Fitting an antibody Fv to a DUF3016 protein

A surface that mixes charged and hydrophobic side chains asks two things of a binder: it must cover the nonpolar groups, and it must not strip water from a charge without offering a partner. The site considered here, on a DUF3016 domain-containing protein from Inhella, is such a surface. Arginines and acidic residues lie among leucines, a valine, a proline and a tyrosine, spread over strands, loops and the end of a helix.

The target sequence is: MNRSIQFALAAALSAVALQGHAAADAKVRVQFAGDLANYADLGEYADDRDDNVAALRAVFEGLGARLPAGYSLDVSVVDVNLAGELEWVRSASRRLRVMRDVGWPMIEMRYTLKSGDRVLREGQERVSDMGYLMSRPMAADFQRLAYEERMLQGWLKGLLASR

The starting antibody Fv is: VH: QVQLVQSGAEVKKPGSSVKVSCKASGYSFTDNDYHWVRQAPGQGLEWMGWINTSIDWTQYNEKFKGRVTITADKSTSTAYMELSSLRSEDTAVYYCARGLTAFDYWGQGTTVTVSS VL: DIQMTQSPSSLSASVGDRVTITCKASQNIYNSLAWYQQKPGKAPKSLISSASSLQSGVPSRFSGSGSGTDFTLTISSLQPEDFATYFCQQTKRLPDTFGQGTKVEIK

This is the structural model for those sequences.
């Protein structure tokens, strides 16, 4: 049996369509800069890249629950390398995203953390999780973009830590 | 409705410290920022620093960094500002304030007089 | 630090006059500006947030305008209770900074 770990986001996809009420005052606002085809790994085809952006947007917006009241986070994503790599899987007769030790997730982004109008911190970071396979995501181990979500939650926790 | 009640007036000697309290009531403040602002007699307003009581994040005006410490006690809904190494120029009314885009809630002010 | 320069430092006006107070930031603060009214012996009271948003309970004769570096507080028809000192505050970057104030005296 060929080893192929494909993580599907079947349960999470239904929630993405319900985010239409996110207004200009949303706690986390994210945009994806430039041509998505030039990102390191966001998917092979335009439809896949659009789907992955939508799912990743939902992951970023979900970070809002971790912000203090009145705080907001603006994010401009400039590059993405999704966890795993696209590989031809003979048994599936198609390309699938396979999780391997060297396929760790990476997101390069500019961010601005605010309290009301007040800018508290801003910068550009290349966020990654090289050990992503050593600790599985807790709930819903197979939810879409679970590795990216855990990585970003860890990043945000570090950003909010006292300095 | 939100109320911020500060501790009473204090008279201090140069070189000593003062700790002013600000007790919040009305509704939960666990996720809100507290700011401290002072006003010397006949002068304008000067921001001293803040605390977010949810994550204990503090920042201070560099003018006061090293002399000011801002803390909070969530169990009593009280924020504190301590100013050390007092000098006569520190004579002022000290306010606590709360708000995101403007300070909508202010304490009544605490007069601190520093005299030899 | 962002410096806030307020003018005039004082003015005298009659009831019913239109009063204009200006505030200039040393760098772009977009719309991150608040206006306060302070009467002697009292804590400041917020009037305007985000340059132009009128706070709850503030009379409609007060208005704020501007963006970037130049901001204006206007009182369209001065009332006796408007005798006070007015301050602007930038809320864009820490440390927050205030204008030095404008004292409005009723003739």
């Amino acid at each position: 049996m060929n080893r192929s770990i494909q993580f599907a986001l079947a349960a999470a996809l239904s929630a993405v369509a319900l985010q239409g009420h996110a207004a200009a005052d949303a706690k986390v606002r994210v945009q994806f800069a430039g041509d998505l085809a030039n990102y390191a790994d966001l998917g092979e085809y335009a439809d896949d890249r659009d789907d992955n952006v939508a799912a990743l947007r939902a992951v970023f917006e979900g970070l809002g629950a971790r912000l203090p009241a009145g705080y907001s986070l603006d994010v401009s994503v400039v590059d993405v390398n999704l966890a795993g790599e696209l590989e031809w899987v003979r048994s599936a007769s198609r390309r699938l995203r396979v999780m391997r030790d060297v396929g760790w997730p990476m997101i390069e982004m500019r961010y601005t953390l605010k309290s009301g109008d007040r800018v508290l911190r801003e910068g550009q970071e290349r966020v990654s999780d090289m050990g992503y396979l050593m600790s599985r995501p807790m709930a819903a181990d197979f939810q879409r973009l679970a590795y990216e979500e855990r990585m970003l939650q860890g990043w945000l926790k570090g950003l909010l830590a006292s300095r | 409705q939100v109320q911020l009640v500060q501790s009473g007036a204090e008279v201090k000697k140069p070189g000593s410290s003062v700790k002013v309290s600000c007790k919040a009531s009305g509704y939960s403040f666990t996720d809100n920022d507290y700011h401290w602002v002072r006003q010397a007699p006949g002068q304008g307003l000067e921001w001293m620093g803040w605390i977010n009581t949810s994550i204990d994040w503090t920042q201070y005006n560099e003018k006061f960094k090293g002399r000011v410490t801002i803390t909070a006690d969530k169990s009593t809904s009280t924020a504190y500002m301590e100013l050390s190494s007092l000098r006569s120029e520190d004579t002022a009314v000290y306010y606590c304030a709360r708000g995101l885009t403007a300070f909508d809630y202010w304490g009544q002010g605490t007069t601190v007089t520093v005299s030899s | 630090d962002i410096q806030m320069t307020q003018s005039p430092s004082s003015l005298s006006a009659s009831v019913g006059d239109r009063v204009t107070i200006t505030c200039k930031a040393s760098q772009n603060i977009y719309n991150s500006l608040a206006w306060y009214q302070q009467k002697p012996g009292k804590a400041p009271k917020s009037l305007i947030s985000s340059a132009s948003s009128l706070q709850s309970g503030v009379p409609s004769r007060f208005s704020g305008s501007g963006s970037g570096t130049d901001f204006t507080l206007t009182i369209s028809s001065l009332q006796p209770e408007d005798f006070a000192t007015y301050f602007c505050q930038q809320t864009k970057r820490l440390p927050d900074t205030f204008g030095q104030g404008t004292k409005v005296e009723i003739k």

Every structure and every effect on binding described here is computed, and none has been measured. The prefixes H: and L: mark the binder's heavy and light chains, and residues without a prefix belong to the target. Numbering runs sequentially along each chain and follows no antibody scheme.

In the starting model, CDR-H2 handles the hydrophobic side of the site. H:Trp57 lies against Tyr71, Leu113, Leu120, Arg121 and Leu160, with H:Trp50, H:Asn52 and H:Ile55 extending the patch. CDR-L3 meets the charged strand, where L:Asp96 forms a salt bridge with Arg118 and L:Arg93 another with Glu122. This is the first working design, and each trial is made on and compared with the working design of the moment.

Trial 1 combines L:N31K with L:L94S, and computed binding goes down. Beforehand, L:Asn31 in CDR-L1 only grazes Asp117, while L:Leu94 in CDR-L3 rests on Arg118. The variant cannot be placed reliably, so its contacts are unknown. Serine may be too short to cover the arginine, but either mutation could be responsible.

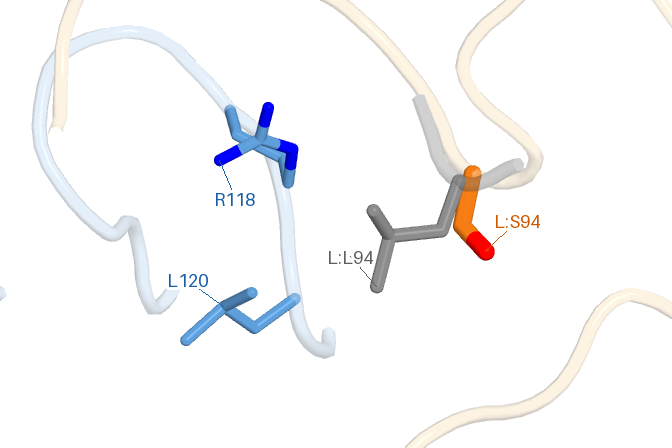
L:L94S is shown near Arg118 and Leu120, with the old side chain in gray, the new one in orange and target residues in blue. The close-ups each come from a single predicted structure, whose polar contacts are dashed; some don't hold up in repeat predictions, and the text doesn't count them.

Trial 2 makes L:L94R alone, which is predicted to diminish binding. No dependable complex emerges. Leucine can lie along an arginine side chain at no electrostatic cost, whereas a second arginine would plausibly repel Arg118.

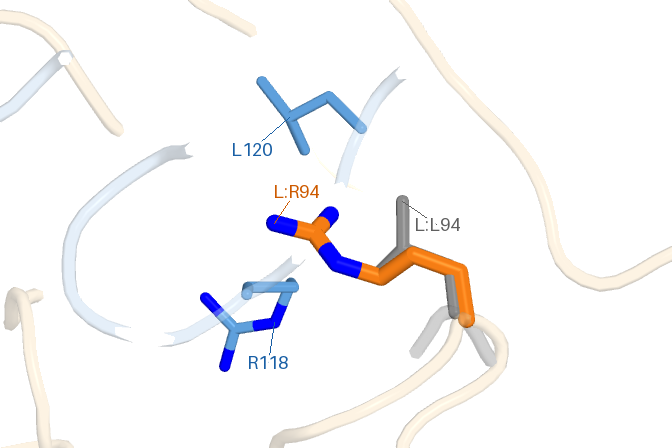
L:L94R is laid onto the working design's pose beside Arg118 and Leu120.

In trial 3 the mutation is L:L94F, and the modelled interaction gets weaker. The binder's position again becomes uncertain. Phenylalanine keeps the residue beside Arg118 nonpolar, so shape probably matters too, with a rigid ring fitting less well than a branched chain.

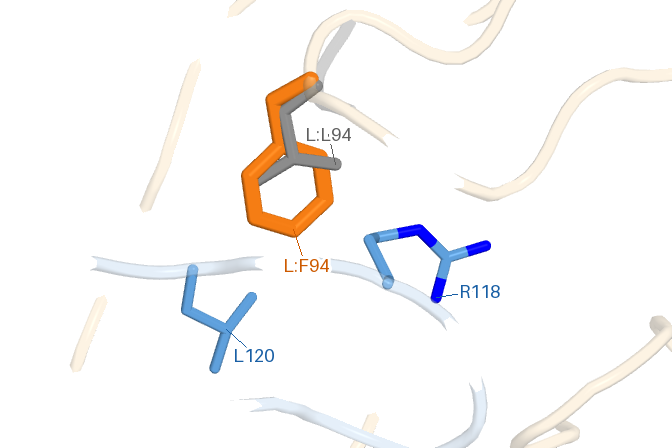
L:L94F is superimposed on the earlier pose, with Arg118 and Leu120 drawn.

Trial 4, L:S32R, is expected to give a weaker binder. The small CDR-L1 serine sits against Asp117, so arginine might seem to offer a salt bridge, yet the model settles on no clear arrangement. There may be too little room, or the new charge may come too near Arg118.

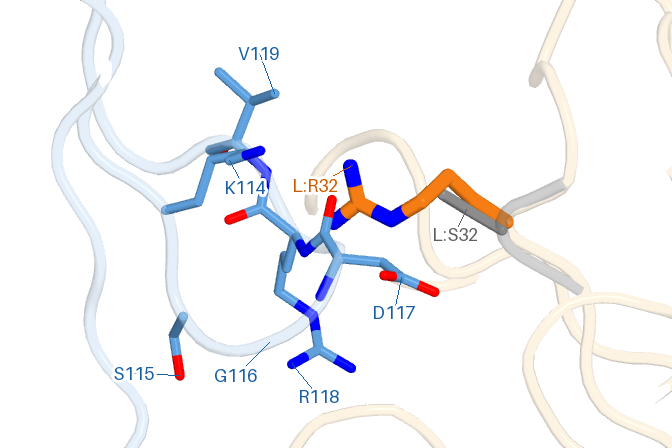
L:S32R is overlaid on the earlier pose next to the target stretch from Lys114 to Val119.

Trial 5 pairs H:N52M with L:Q89T, and computed binding falls. H:Asn52 contacts Pro68 and Tyr71 and hydrogen-bonds to the tyrosine, while L:Gln89 in CDR-L3 only brushes Arg118. Methionine is a poor substitute for a hydrogen-bonding amide, which is a likely cost, but with two mutations and no trustworthy structure that remains an inference.

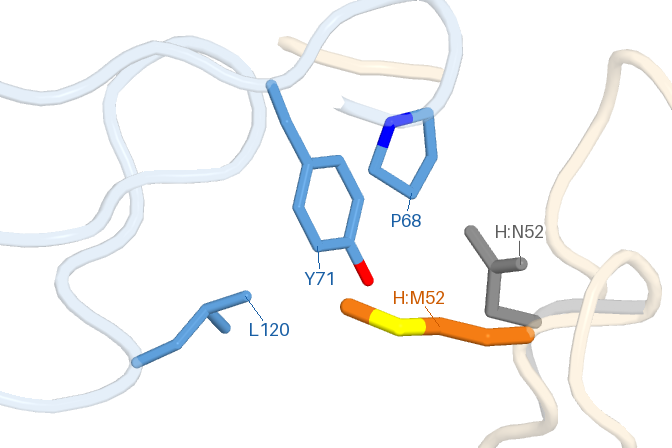
H:N52M is placed on the earlier pose among Pro68, Tyr71 and Leu120.

Trial 6 introduces H:D31Q, and predicted binding is about unchanged. The CDR-H1 aspartate makes marginal contact with Ala69, and glutamine makes no lasting contact at all. Elsewhere, H:Trp50 picks up Tyr71 and H:Leu100 picks up Gly116, to no net benefit. The position looks peripheral, and the mutation is not kept.

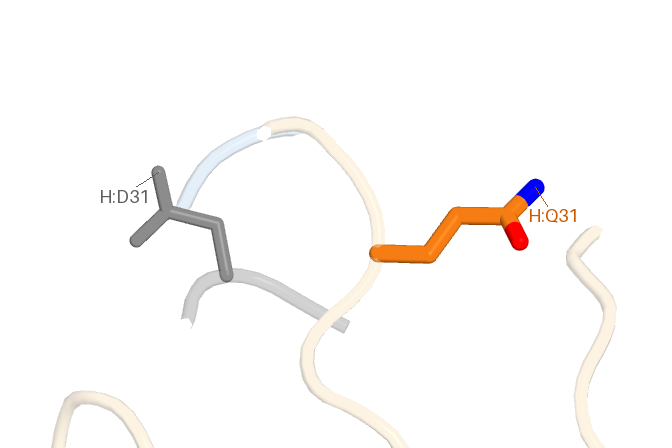
H:D31Q is shown with the old binder laid onto the new pose and no target residue near enough to draw.

With L:T91V and L:K92F in trial 7, the modelled interaction weakens. In CDR-L3, L:Thr91 lightly touches Asp117 and Arg118, and L:Lys92 shares a main-chain hydrogen bond with Val119. That bond needs no particular side chain, but new side chains could shift the loop that presents it. The variant's placement is too uncertain to tell.

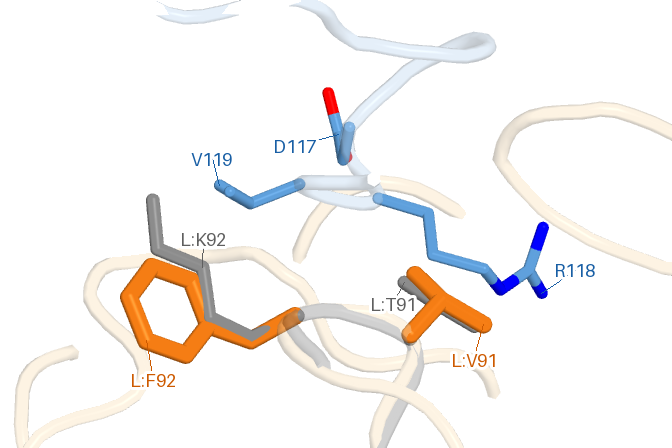
L:K92F and L:T91V are laid onto the earlier pose alongside Asp117, Arg118 and Val119.

Trial 9's predecessor at the same loop, trial 8, makes L:L94N and is predicted to diminish binding. Asparagine is close to leucine in size but polar, and it yields no convincing complex. Together with the serine, arginine and phenylalanine results, this suggests that the spot beside Arg118 prefers a medium-sized aliphatic group.

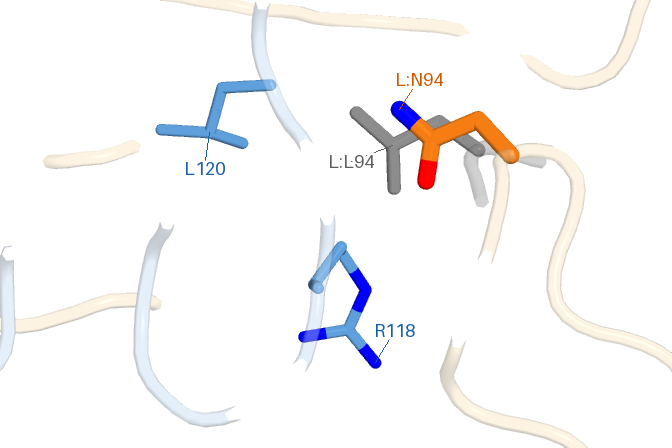
L:L94N is seen close up with Arg118 and Leu120.

Trial 9 brings in H:D31G and L:T91G, and the result is expected to be a weaker binder. Both original residues touch the target only faintly, the first at Ala69 and the second at Asp117 and Arg118, so those contacts hardly explain the loss of a well-defined pose. Glycine may make the loops too flexible.

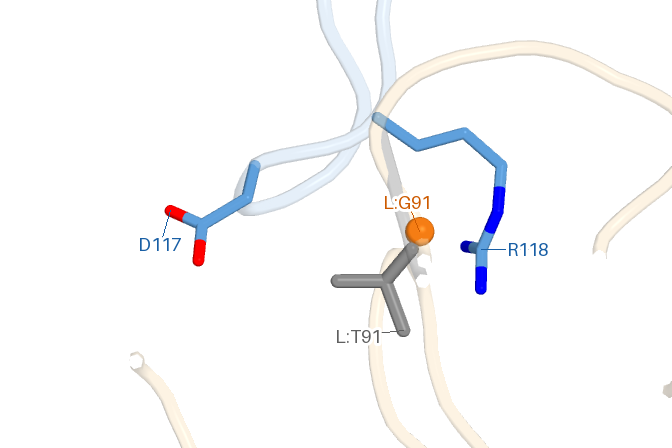
L:T91G is superimposed on the earlier pose near Asp117 and Arg118.

Trial 10 combines H:L100D with L:T91V, and computed binding goes up. In CDR-H3, H:Leu100 had rested on Gly70, whereas H:Asp100 makes a backbone hydrogen bond to Arg118. L:Val91 now lies against that same arginine, which threonine scarcely reached. Extra nonpolar cover and a nearby negative charge could both suit Arg118, though their contributions cannot be separated. Valine's presence in trial 7 shows that it does not guarantee a gain.

Around them, H:Gln59, L:Lys92 and L:Leu94 gain hydrogen bonds to the backbones of Leu120, Asp117 and Val119 respectively, while H:Asp33 loses its bond to Ser115. Both mutations enter the working design.

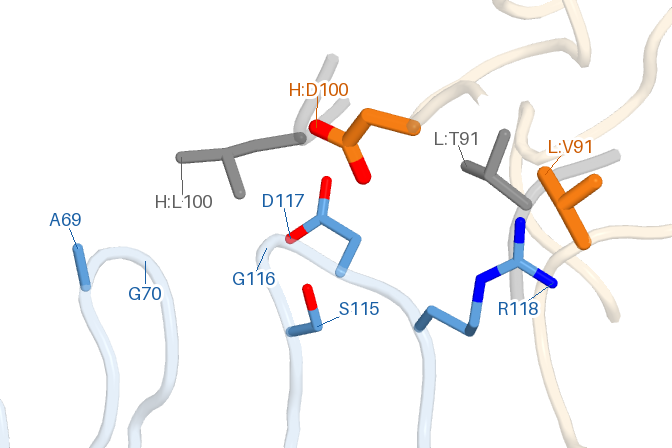
H:L100D and L:T91V are shown with Ala69, Gly70 and the stretch from Ser115 to Arg118.

In trial 11, H:I55T joins L:L94F, and the modelled interaction gets much weaker. H:Ile55 had covered Pro68 and Leu160, and L:Leu94 had covered Arg118 and Leu120 while bonding to the Val119 backbone. No reliable pose remains. Phenylalanine was already unfavorable in trial 3, and a smaller, more polar threonine on the hydrophobic patch may compound the loss.

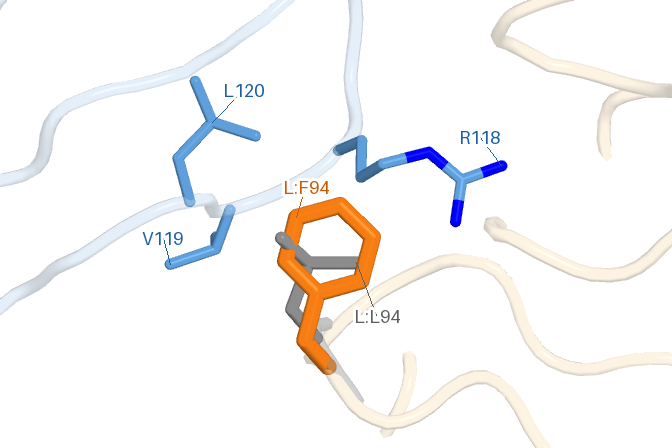
L:L94F appears beside Arg118, Val119 and Leu120.

Trial 12 makes H:W50F and L:R93P, and computed binding stays roughly level. H:Phe50 keeps the tryptophan's contact with Leu120 but not with Tyr71. L:Pro93 gives up both the packing against Val119 and the Glu122 salt bridge. Hydrogen bonds from H:Asn52, H:Gln59 and L:Lys92 also go, while H:Asp33 regains Ser115, H:Asp31 meets Ala69 and H:His35 meets Arg118. Either these changes offset each other, or the large ring and the salt bridge contribute little. The working design stays as it is.

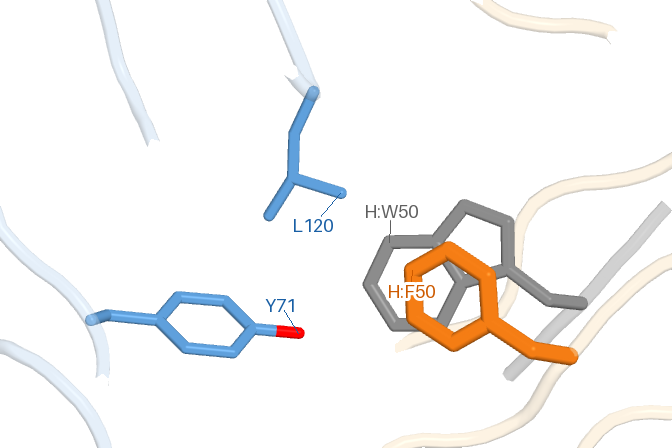
H:W50F is shown with Tyr71 and Leu120.

Trial 13, H:W57K with H:A102Y, is predicted to diminish binding sharply. H:Trp57 had spanned Tyr71, Leu113, Leu120 and Leu160 and hydrogen-bonded to the Ala161 backbone, while H:Ala102 in CDR-H3 had no consistent contact. The variant finds no credible placement. A charged lysine in that hydrophobic cluster is the natural suspect, although the bulky tyrosine could also disturb CDR-H3.

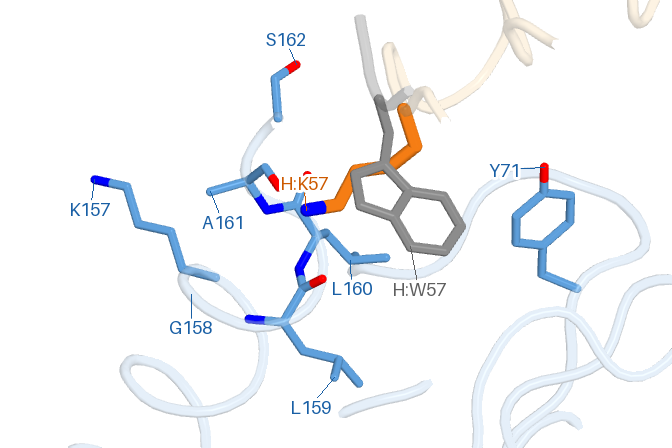
H:W57K is overlaid on the earlier pose near Tyr71 and the stretch from Lys157 to Ser162.

Trial 14 pairs H:W50I with H:Q59L and is predicted to boost binding greatly. H:Trp50 had lain against Tyr71 and Leu120, whereas isoleucine only skims Leu120. H:Gln59 had bonded to the Leu120 backbone, whereas leucine just reaches Leu120 and Arg163. H:Asp33 recovers its bond to Ser115, but H:Trp57 loses Tyr71 and Leu113, and L:Lys92 loses its bond to Asp117.

These contacts do not explain so large a gain. Aliphatic side chains may let CDR-H2 settle more easily around Leu120, but neither mutation is tested alone. Both are carried into the working design.

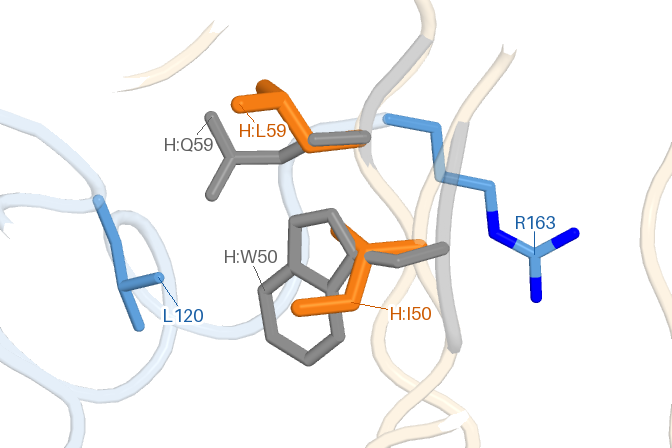
H:W50I and H:Q59L are shown near Leu120 and Arg163, with the old binder laid onto the new pose.

Trial 15 introduces H:I50M and H:F103K, and computed binding goes down. Methionine, like isoleucine, makes only glancing contact, now with Tyr71 as well as Leu120. In CDR-H3, a phenylalanine that brushed Arg118 becomes a lysine with its positive charge close to that arginine. Repulsion is a plausible cause, though it is not isolated. H:Trp57 regains Tyr71 and Leu113 and bonds to the Leu160 backbone, but this does not compensate, and the pair is dropped.

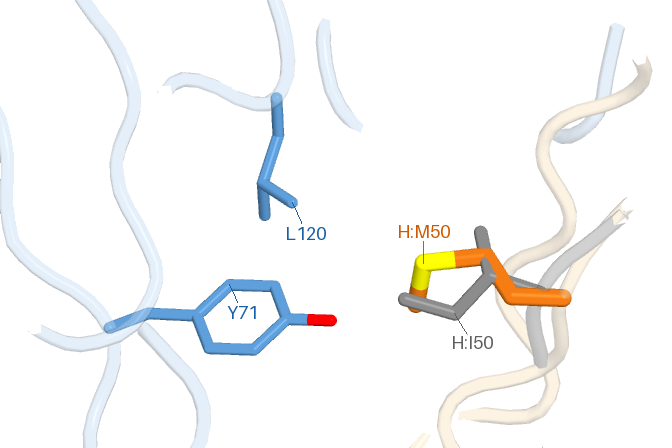
H:I50M is seen next to Tyr71 and Leu120.

Trial 16 makes H:W57F alone, and the modelled interaction gets stronger. In the working design the tryptophan lies on Leu120, Arg121 and Leu160. Phenylalanine instead contacts Tyr71, Leu113, Leu160 and Ala161, suggesting that the smaller ring seats better between the strands and the helix end. H:Leu59 now presses on Leu120 and Arg163, and H:Thr58 gains a main-chain hydrogen bond with Arg163. The mutation is kept.

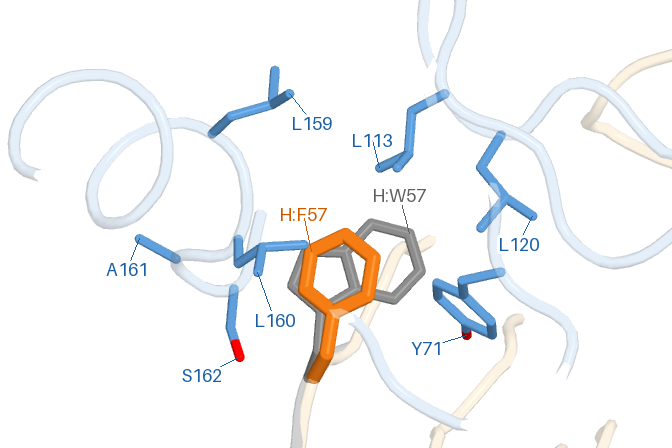
H:W57F is shown among Tyr71, Leu113, Leu120 and the stretch from Leu159 to Ser162.

The best design overall therefore carries H:W50I, H:W57F, H:Q59L, H:L100D and L:T91V. It is expected to be a much stronger binder than the start, and its interface is predicted with confidence.

Its sequence is: VH: QVQLVQSGAEVKKPGSSVKVSCKASGYSFTDNDYHWVRQAPGQGLEWMGIINTSIDFTLYNEKFKGRVTITADKSTSTAYMELSSLRSEDTAVYYCARGDTAFDYWGQGTTVTVSS VL: DIQMTQSPSSLSASVGDRVTITCKASQNIYNSLAWYQQKPGKAPKSLISSASSLQSGVPSRFSGSGSGTDFTLTISSLQPEDFATYFCQQVKRLPDTFGQGTKVEIK

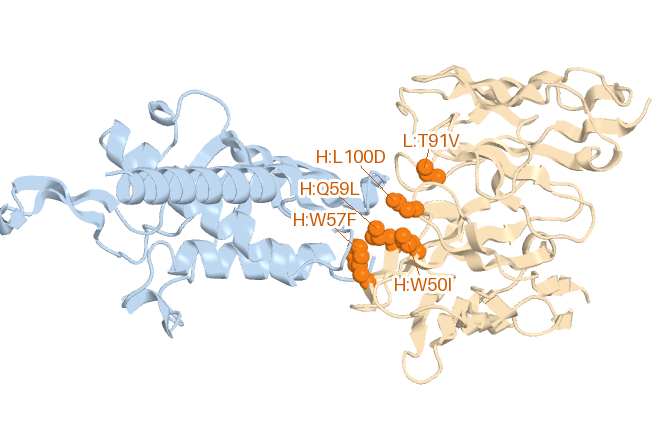
The whole final complex has the target in pale blue, the binder in pale orange and the side chains that differ from the start as orange spheres.

On the hydrophobic side of this target, the predictions favor nonpolar side chains of moderate size in CDR-H2. H:Phe57 sits against Tyr71, Leu113 and Leu160, H:Ile55 covers Pro68 and Leu160, and H:Ile50 and H:Leu59 are favored as a pair near Leu120. Polar contacts border this patch: H:Asp33 hydrogen-bonds to Tyr71 and Ser115, while the backbones of H:Asp56, H:Thr58 and H:Tyr60 hold the target's terminal Ser162 and Arg163.

On the charged side, they favor surrounding Arg118 with aliphatic and acidic residues. L:Val91 and L:Leu94 supply packing, helped by H:His35, while L:Asp96 supplies the salt bridge and H:Asp100 a backbone hydrogen bond. The CDR-L3 main chain pairs with Val119, and the salt bridge to Glu122 appears more negotiable. The clearest thing to avoid is replacing L:Leu94 with a polar, charged or aromatic residue, followed by adding positive charge near Arg118. Paired mutations also caution, less directly, against polar or charged replacements for H:Ile55 and the aromatic at H:57, against losing the amide of H:Asn52, and against glycines at the edges of the interface.